Mutations in a minibinder against a Flavobacterium PadR family regulator

A leucine that offers both its side chain and its backbone to a partner distinguishes this site on a PadR family transcriptional regulator from Flavobacterium. Here a 74-residue minibinder is mutated against that site. All structures are computed, and every outcome reflects a prediction rather than a measured affinity.

Target sequence: MKPEEIISWIFLALGISSKNEAVGYERISQIADGINHAIPTHKEIQFSINWLISKNLVSKNDKKYSLSENGKILFSKSEIKSQILLSLWKELEHEIKLLNSDIA

Starting binder: SETMIYRARDVESGKVYRVRVEREGNTYRVFIERGGRVEELRNVPVYAVSDVSELIIVDLDDNDIYHAYLVERL

The predicted pose of the binder on its target:
């Protein structure tokens, strides 16, 4: 998968899993597996979370993660339009590509 | 409205439950069978993965997550 596809996959998993409280890597991985039928590697989660934090879409609190206010805005707009996860994933990937055309 | 039966696996425990889902438009009502009893989950976002054949069900009240696979449409 390309970087933006991985980042959007992890962002989607985090958005779903952290609705009530911040969550750790295990909960993110459980949801990501449900979306793509594949367990993300630790490196994939870490890279994605670090990028999302750098873009002020994700907040970290004591080894747990949740969406920032900007992240919630982006996620909620997409979620209201569709609750089909594969459609949400593609929409979020598009938004992430617009934020960072220089992802390697 | 639609009524569908799912085989739903709790992602943390691995336990499997029979779940009945009633869909009307974009709203879902979820009824889980545990220990021979049926309980309606009240605060439960539901997401279809690609279509209704596979769902992710998030129980916000109990902080439980289920991966659910369609068994039967009623």
């Amino acid at each position: 998968m390309k970087p933006e596809e991985i980042i959007s996959w992890i962002f989607l998993a985090l958005g779903i899993s952290s609705k009530n409280e911040a969550v750790g890597y295990e909960r993110i991985s459980q949801i990501a597996d449900g979306i793509n039928h594949a367990i993300p590697t630790h490196k994939e989660i870490q890279f994605s979370i670090n990028w999302l934090i750098s873009k002020n879409l994700v907040s970290k609190n004591d080894k747990k993660y949740s969406l920032s206010e900007n992240g919630k805005i982006l996620f909620s707009k997409s979620e209201i339009k569709s609750q089909i996860l594969l459609s949400l994933w593609k929409e979020l990937e598009h938004e992430i590509k617009l934020l960072n055309s220089d992802i390697a | 409205s639609e009524t569908m039966i799912y085989r739903a696996r709790d992602v943390e425990s691995g336990k499997v439950y029979r779940v009945r889902v009633e869909r009307e438009g974009n709203t879902y009502r979820v009824f889980i069978e545990r220990g021979g009893r049926v309980e309606e989950l009240r605060n439960v976002p539901v997401y279809a993965v690609s279509d209704v054949s596979e769902l992710i069900i998030v129980d916000l009240d109990d902080n439980d997550i289920y991966h659910a696979y369609l068994v039967e449409r009623l």

The leucine is target Leu85, whose backbone pairs with binder Ala48 and Val49 while binder Tyr47 and Ile56 rest against it. Nearby, binder Ile65 and His67 lie across the target helix bearing Arg27, Ile31 and Gly34. Each variant is built on the running best, initially the starting binder, and compared with it.

The first variant, A68Y, enlarges a binder strand residue that has no steady target contact. A68Y on the target: probable impairment, and a large one. Tyr68 finds no partner either, while binder Asn63 loses its hydrogen bond to target Glu21 and binder Ile65 leaves Arg27 and Ile31. The ring may crowd the binder and displace this strand.

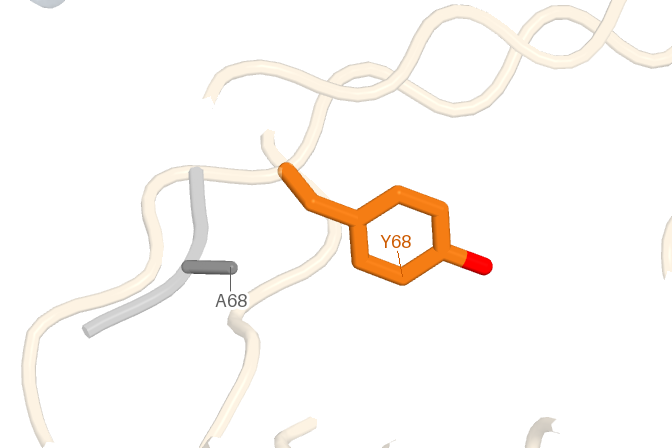
A68Y, with the old binder laid onto the new pose and no target residue near enough to draw; close-ups show old side chains in gray, new ones in orange and target residues in blue. These views use one predicted model apiece and draw its polar contacts as dashes; some don't hold up in repeat predictions, and the text doesn't count them.

A48K+S50N changes binder Ala48, whose backbone bonds to target Gln83 and Leu85, and Ser50, which rests on Leu86. The predicted call is no difference. Lys48 keeps the backbone bonds and adds contact with target Ile84, Asn50 stays on Leu86, and binder Ile65 loses Arg27. Backbone pairing can persist with different side chains, which may explain the tolerance.

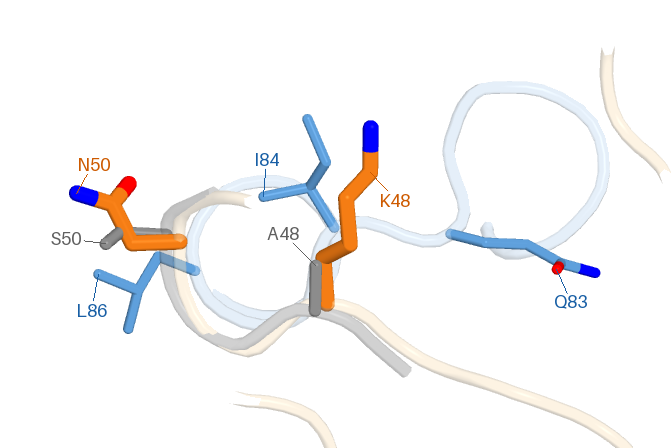
A48K+S50N beside target Gln83, Ile84 and Leu86.

A48P puts proline at the same strand position, where alanine pairs with target Gln83 and Leu85. The prediction is an improvement on the running best, and A48P is carried forward. Lacking an amide hydrogen, Pro48 gives up the bond to Gln83 but keeps the one to Leu85. Its ring may hold the backbone in a shape suited to pairing, since no added contact explains the gain.

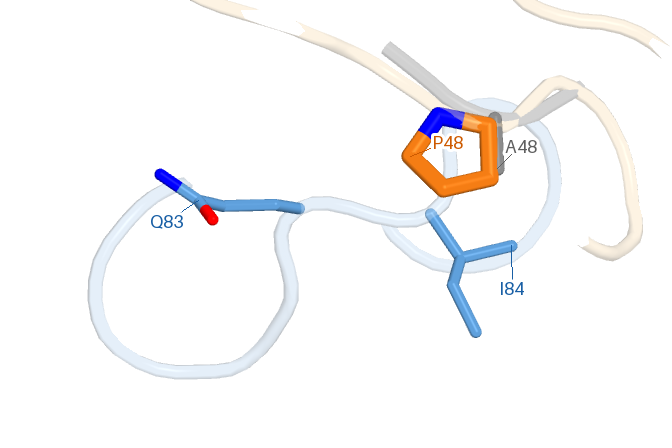
A48P beside target Gln83 and Ile84.

A68Y is next made on the Pro48 background, where Ala68 still has no steady contact. It appears to compromise predicted binding severely. Tyr68 now bonds to the backbone of target Ser17 and lies against Ser17, Arg27 and Ile31. Other contacts form too, but binder Tyr47, Leu60 and Asn63 lose hydrogen bonds to target Lys19, Asn20 and Glu21, respectively. The ring seems to reach the target only by shifting the pose.

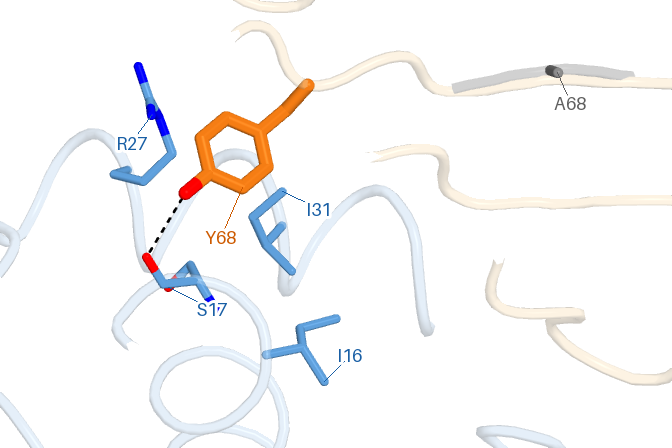
A68Y with target Ile16, Ser17, Arg27 and Ile31, the old binder laid onto the new pose.

E12K+V58N replaces binder Glu12, a loop residue salt-bridged to target Arg27, and Val58, a strand residue that grazes Ile16. With both in place, the binder is predicted to underperform the running best by far. No reliable pose emerges. Lysine could repel Arg27, and asparagine could unsettle a strand suited to valine, but their effects cannot be separated.

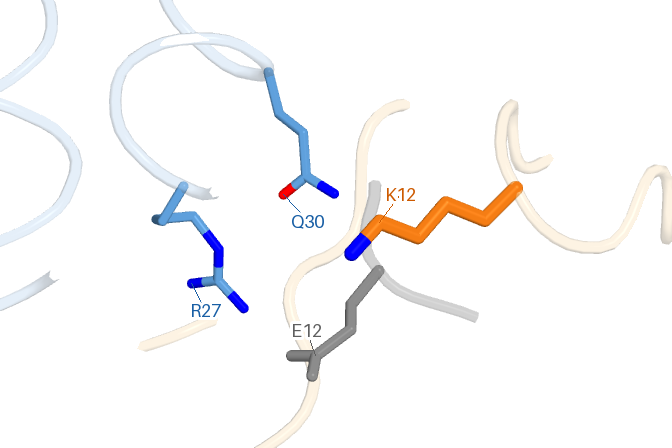
E12K near target Arg27 and Gln30, the variant laid onto the earlier design's pose.

P45N+S50D alters binder Pro45, a strand residue without steady contact, and Ser50, the loop residue on target Leu86. The effect on predicted binding is favorable, and both mutations are kept. Asn45 brushes target Lys19 and Asp50 remains on Leu86. The backbone of binder Asn63 gains a bond to Arg27, while Tyr47 loses its bond to Lys19. These small shifts give no clear explanation, and neither mutation can be credited alone.

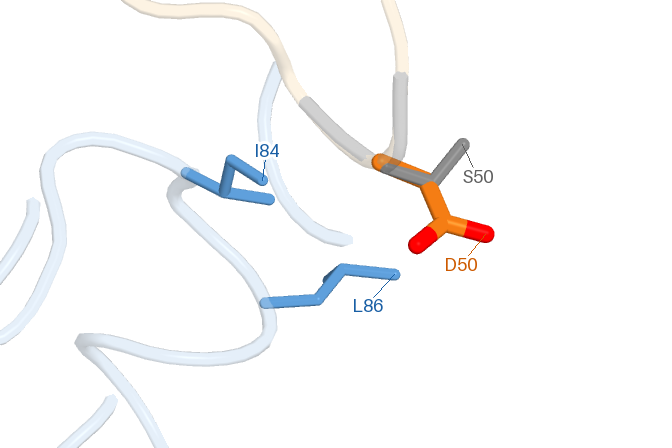
S50D beside target Ile84 and Leu86.

N26R lengthens a binder loop residue that has no steady contact. N26R on the target: probable wash. Arg26 skims target Glu79, Ile80, Ser82 and Gln83 without forming a salt bridge, and such glancing contact probably adds little.

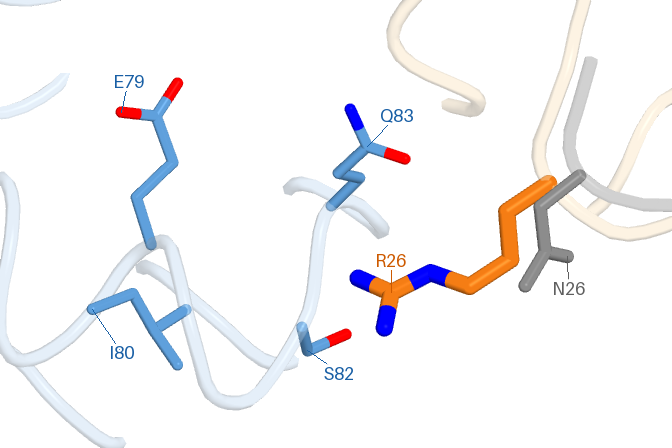
N26R near target Glu79, Ile80, Ser82 and Gln83.

A68Y is then applied to the binder carrying Asn45, Pro48 and Asp50, again replacing an alanine that stays off the target. The computed call is much worse. Tyr68 makes no steady contact. Binder Asn63 gains contact with target Asn20, but Val11, which in the running best holds Gln30 and Ile31, loses both, and the Glu12 salt bridge to Arg27 breaks. The damage again looks indirect.

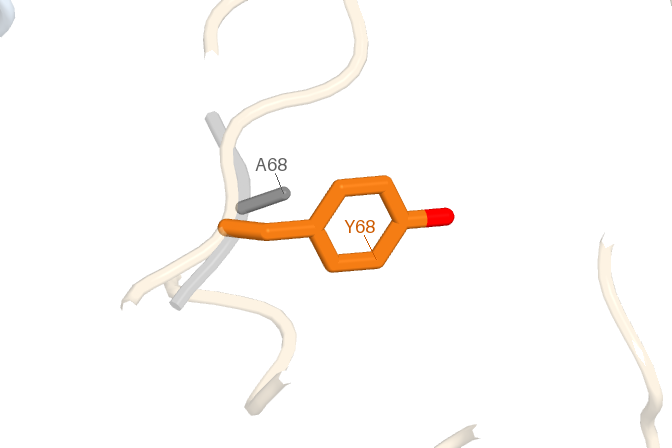
A68Y, with no target residue close enough to draw.

N26R+A68Y combines mutations at two binder positions that lack steady contacts. The prediction is a large regression from the running best. Arg26 brushes target Glu79 and Gln83, Tyr68 has no steady partner, and the same Val11 and Glu12 contacts disappear. The single variants point to the tyrosine as the cause.

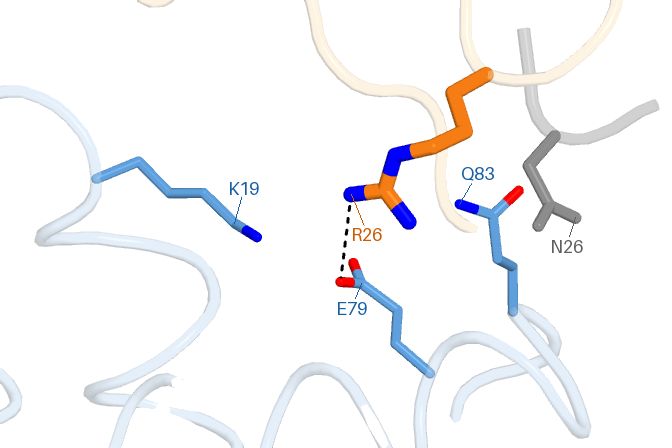
N26R near target Lys19, Glu79 and Gln83, the old binder laid onto the new pose.

L70F exchanges a binder strand leucine without steady contact for an aromatic residue. In the model it appears neutral for binding. Phe70 also stays off the target, although binder Val49 picks up Ile35. This position seems to have room for either hydrophobic side chain.

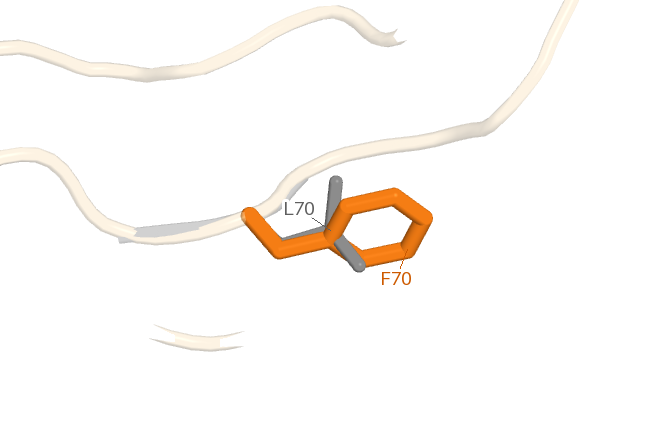
L70F, with no target residue close enough to draw.

Y47F removes the hydroxyl from binder Tyr47, which lies against target Ile16, Gln83 and Leu85 and hydrogen bonds to Glu79. With Y47F in place, the binder is expected to underperform the running best. Phe47 retains Ile16 and Leu85 but loses Glu79 and Gln83. The hydroxyl probably ties the ring to the polar rim of this hydrophobic patch.

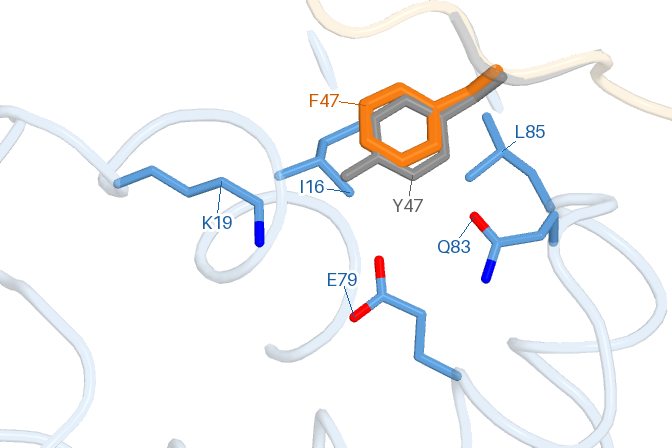
Y47F among target Ile16, Lys19, Glu79, Gln83 and Leu85.

A68Y+L70F places two rings on one binder strand, replacing residues with no steady contact. The effect on predicted binding is strongly detrimental. Neither ring settles on the target, and binder Val11 loses Ile31. Since L70F alone is tolerated, Tyr68 is again the likely cause.

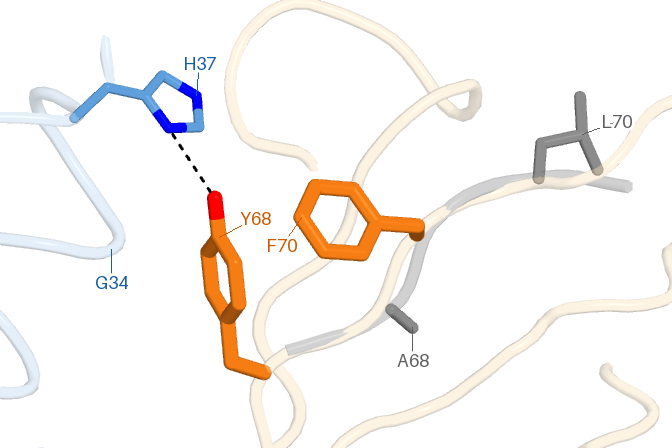
A68Y+L70F near target Gly34 and His37, the old binder laid onto the new pose.

Y69N shrinks the intervening binder residue, which only grazes target His37. Y69N on the target: probable wash. Asn69 has no steady contact and binder His67 slips off Gly34, suggesting that these light contacts contribute little.

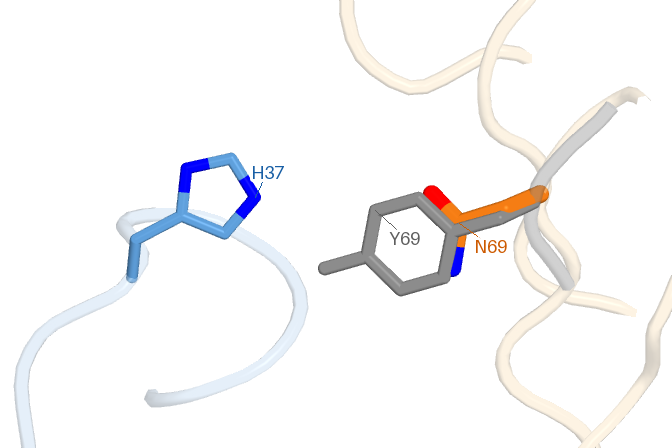
Y69N near target His37.

E54D+L60F changes binder Glu54, a strand residue hydrogen bonded to target His37, and Leu60, a loop residue that rests on Lys19 and bonds through its backbone to Asn20. The predicted call is far worse. Asp54 still bonds to His37, and Phe60 lies against Lys19 and Asn20 without the backbone bond. Binder Tyr47 and Asn63 lose their bonds to Glu79 and Glu21, and Val11 leaves Ile31. A shorter acid or a bulkier loop residue could each pull the binder out of position.

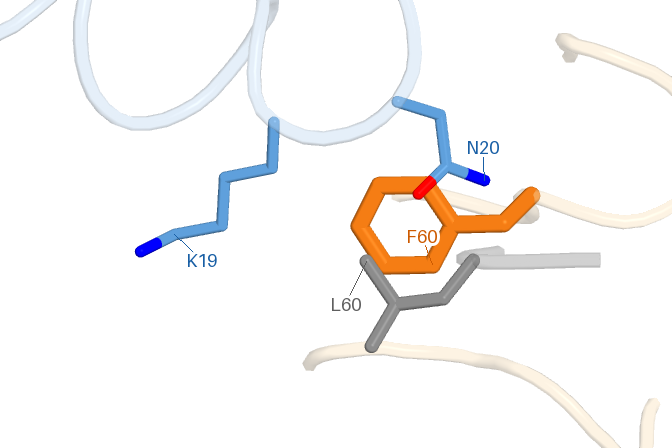
L60F against target Lys19 and Asn20.

G35D adds a charge at a binder loop glycine with no steady contact. The prediction is no change from the running best. Asp35 also stays clear of the target and presumably faces solvent.

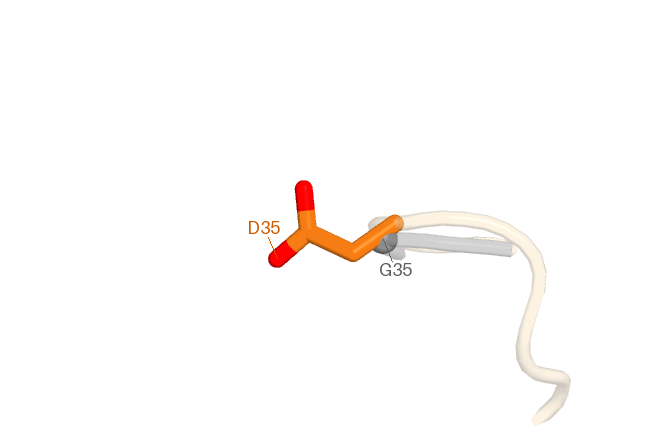
G35D, with no target residue close enough to draw.

E54N replaces the binder glutamate that bonds to target His37 with a shorter, neutral amide. It appears to compromise predicted binding. Asn54 only grazes His37, and a new contact between binder Val49 and target Ile35 does not make up the loss. Because the equally short aspartate kept the bond in its paired variant, the carboxylate may matter more than length for this contact.

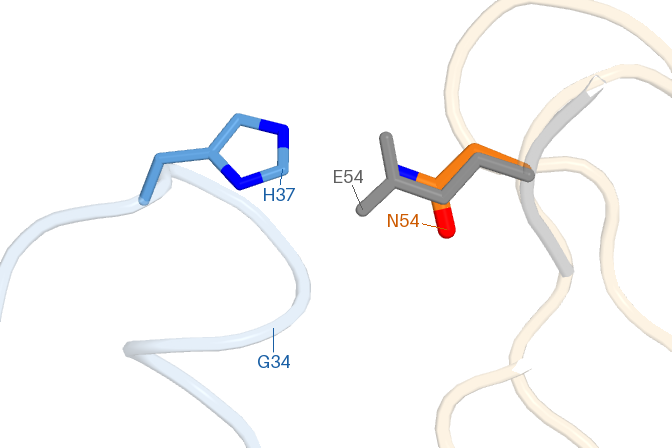
E54N near target Gly34 and His37.

The best design overall carries P45N+A48P+S50D. It is predicted to bind better than the starting binder, with a confidently modelled interface.

Final binder: SETMIYRARDVESGKVYRVRVEREGNTYRVFIERGGRVEELRNVNVYPVDDVSELIIVDLDDNDIYHAYLVERL

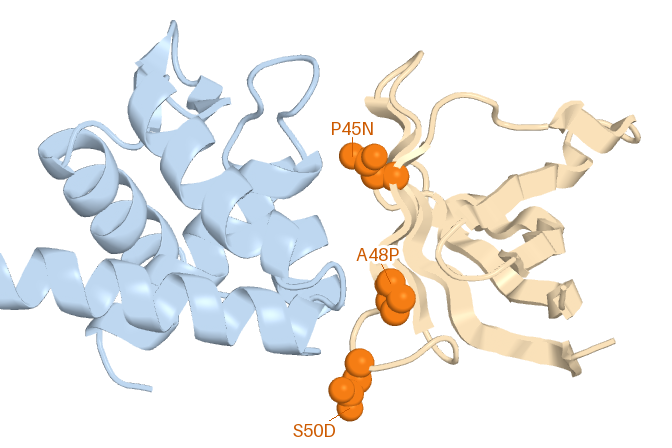
The final complex, with the target in pale blue, the binder in pale orange and side chains that differ from the start as orange spheres.

For this target, the predictions favor backbone pairing from binder positions 48 and 49 to target Leu85 and Leu86, with proline at 48, and they favor Asn45 and Asp50 as a pair. Position 47 does best with tyrosine, whose ring covers Ile16 and Leu85 while its hydroxyl reaches Glu79, and position 54 with an acid, here glutamate, for His37. The favored pose also keeps binder Glu12 opposite Arg27, hydrophobic Val11, Ile56 and Ile65 against the target's helices, and Leu60 and Asn63 along the Lys19 to Glu21 loop, although none of these is tested alone. Binder positions 26, 35, 69 and 70 tolerate the substitutions tried. The predictions argue against removing the hydroxyl at 47 or the carboxylate at 54, and strongly against E12K+V58N, E54D+L60F and tyrosine in place of the small Ala68.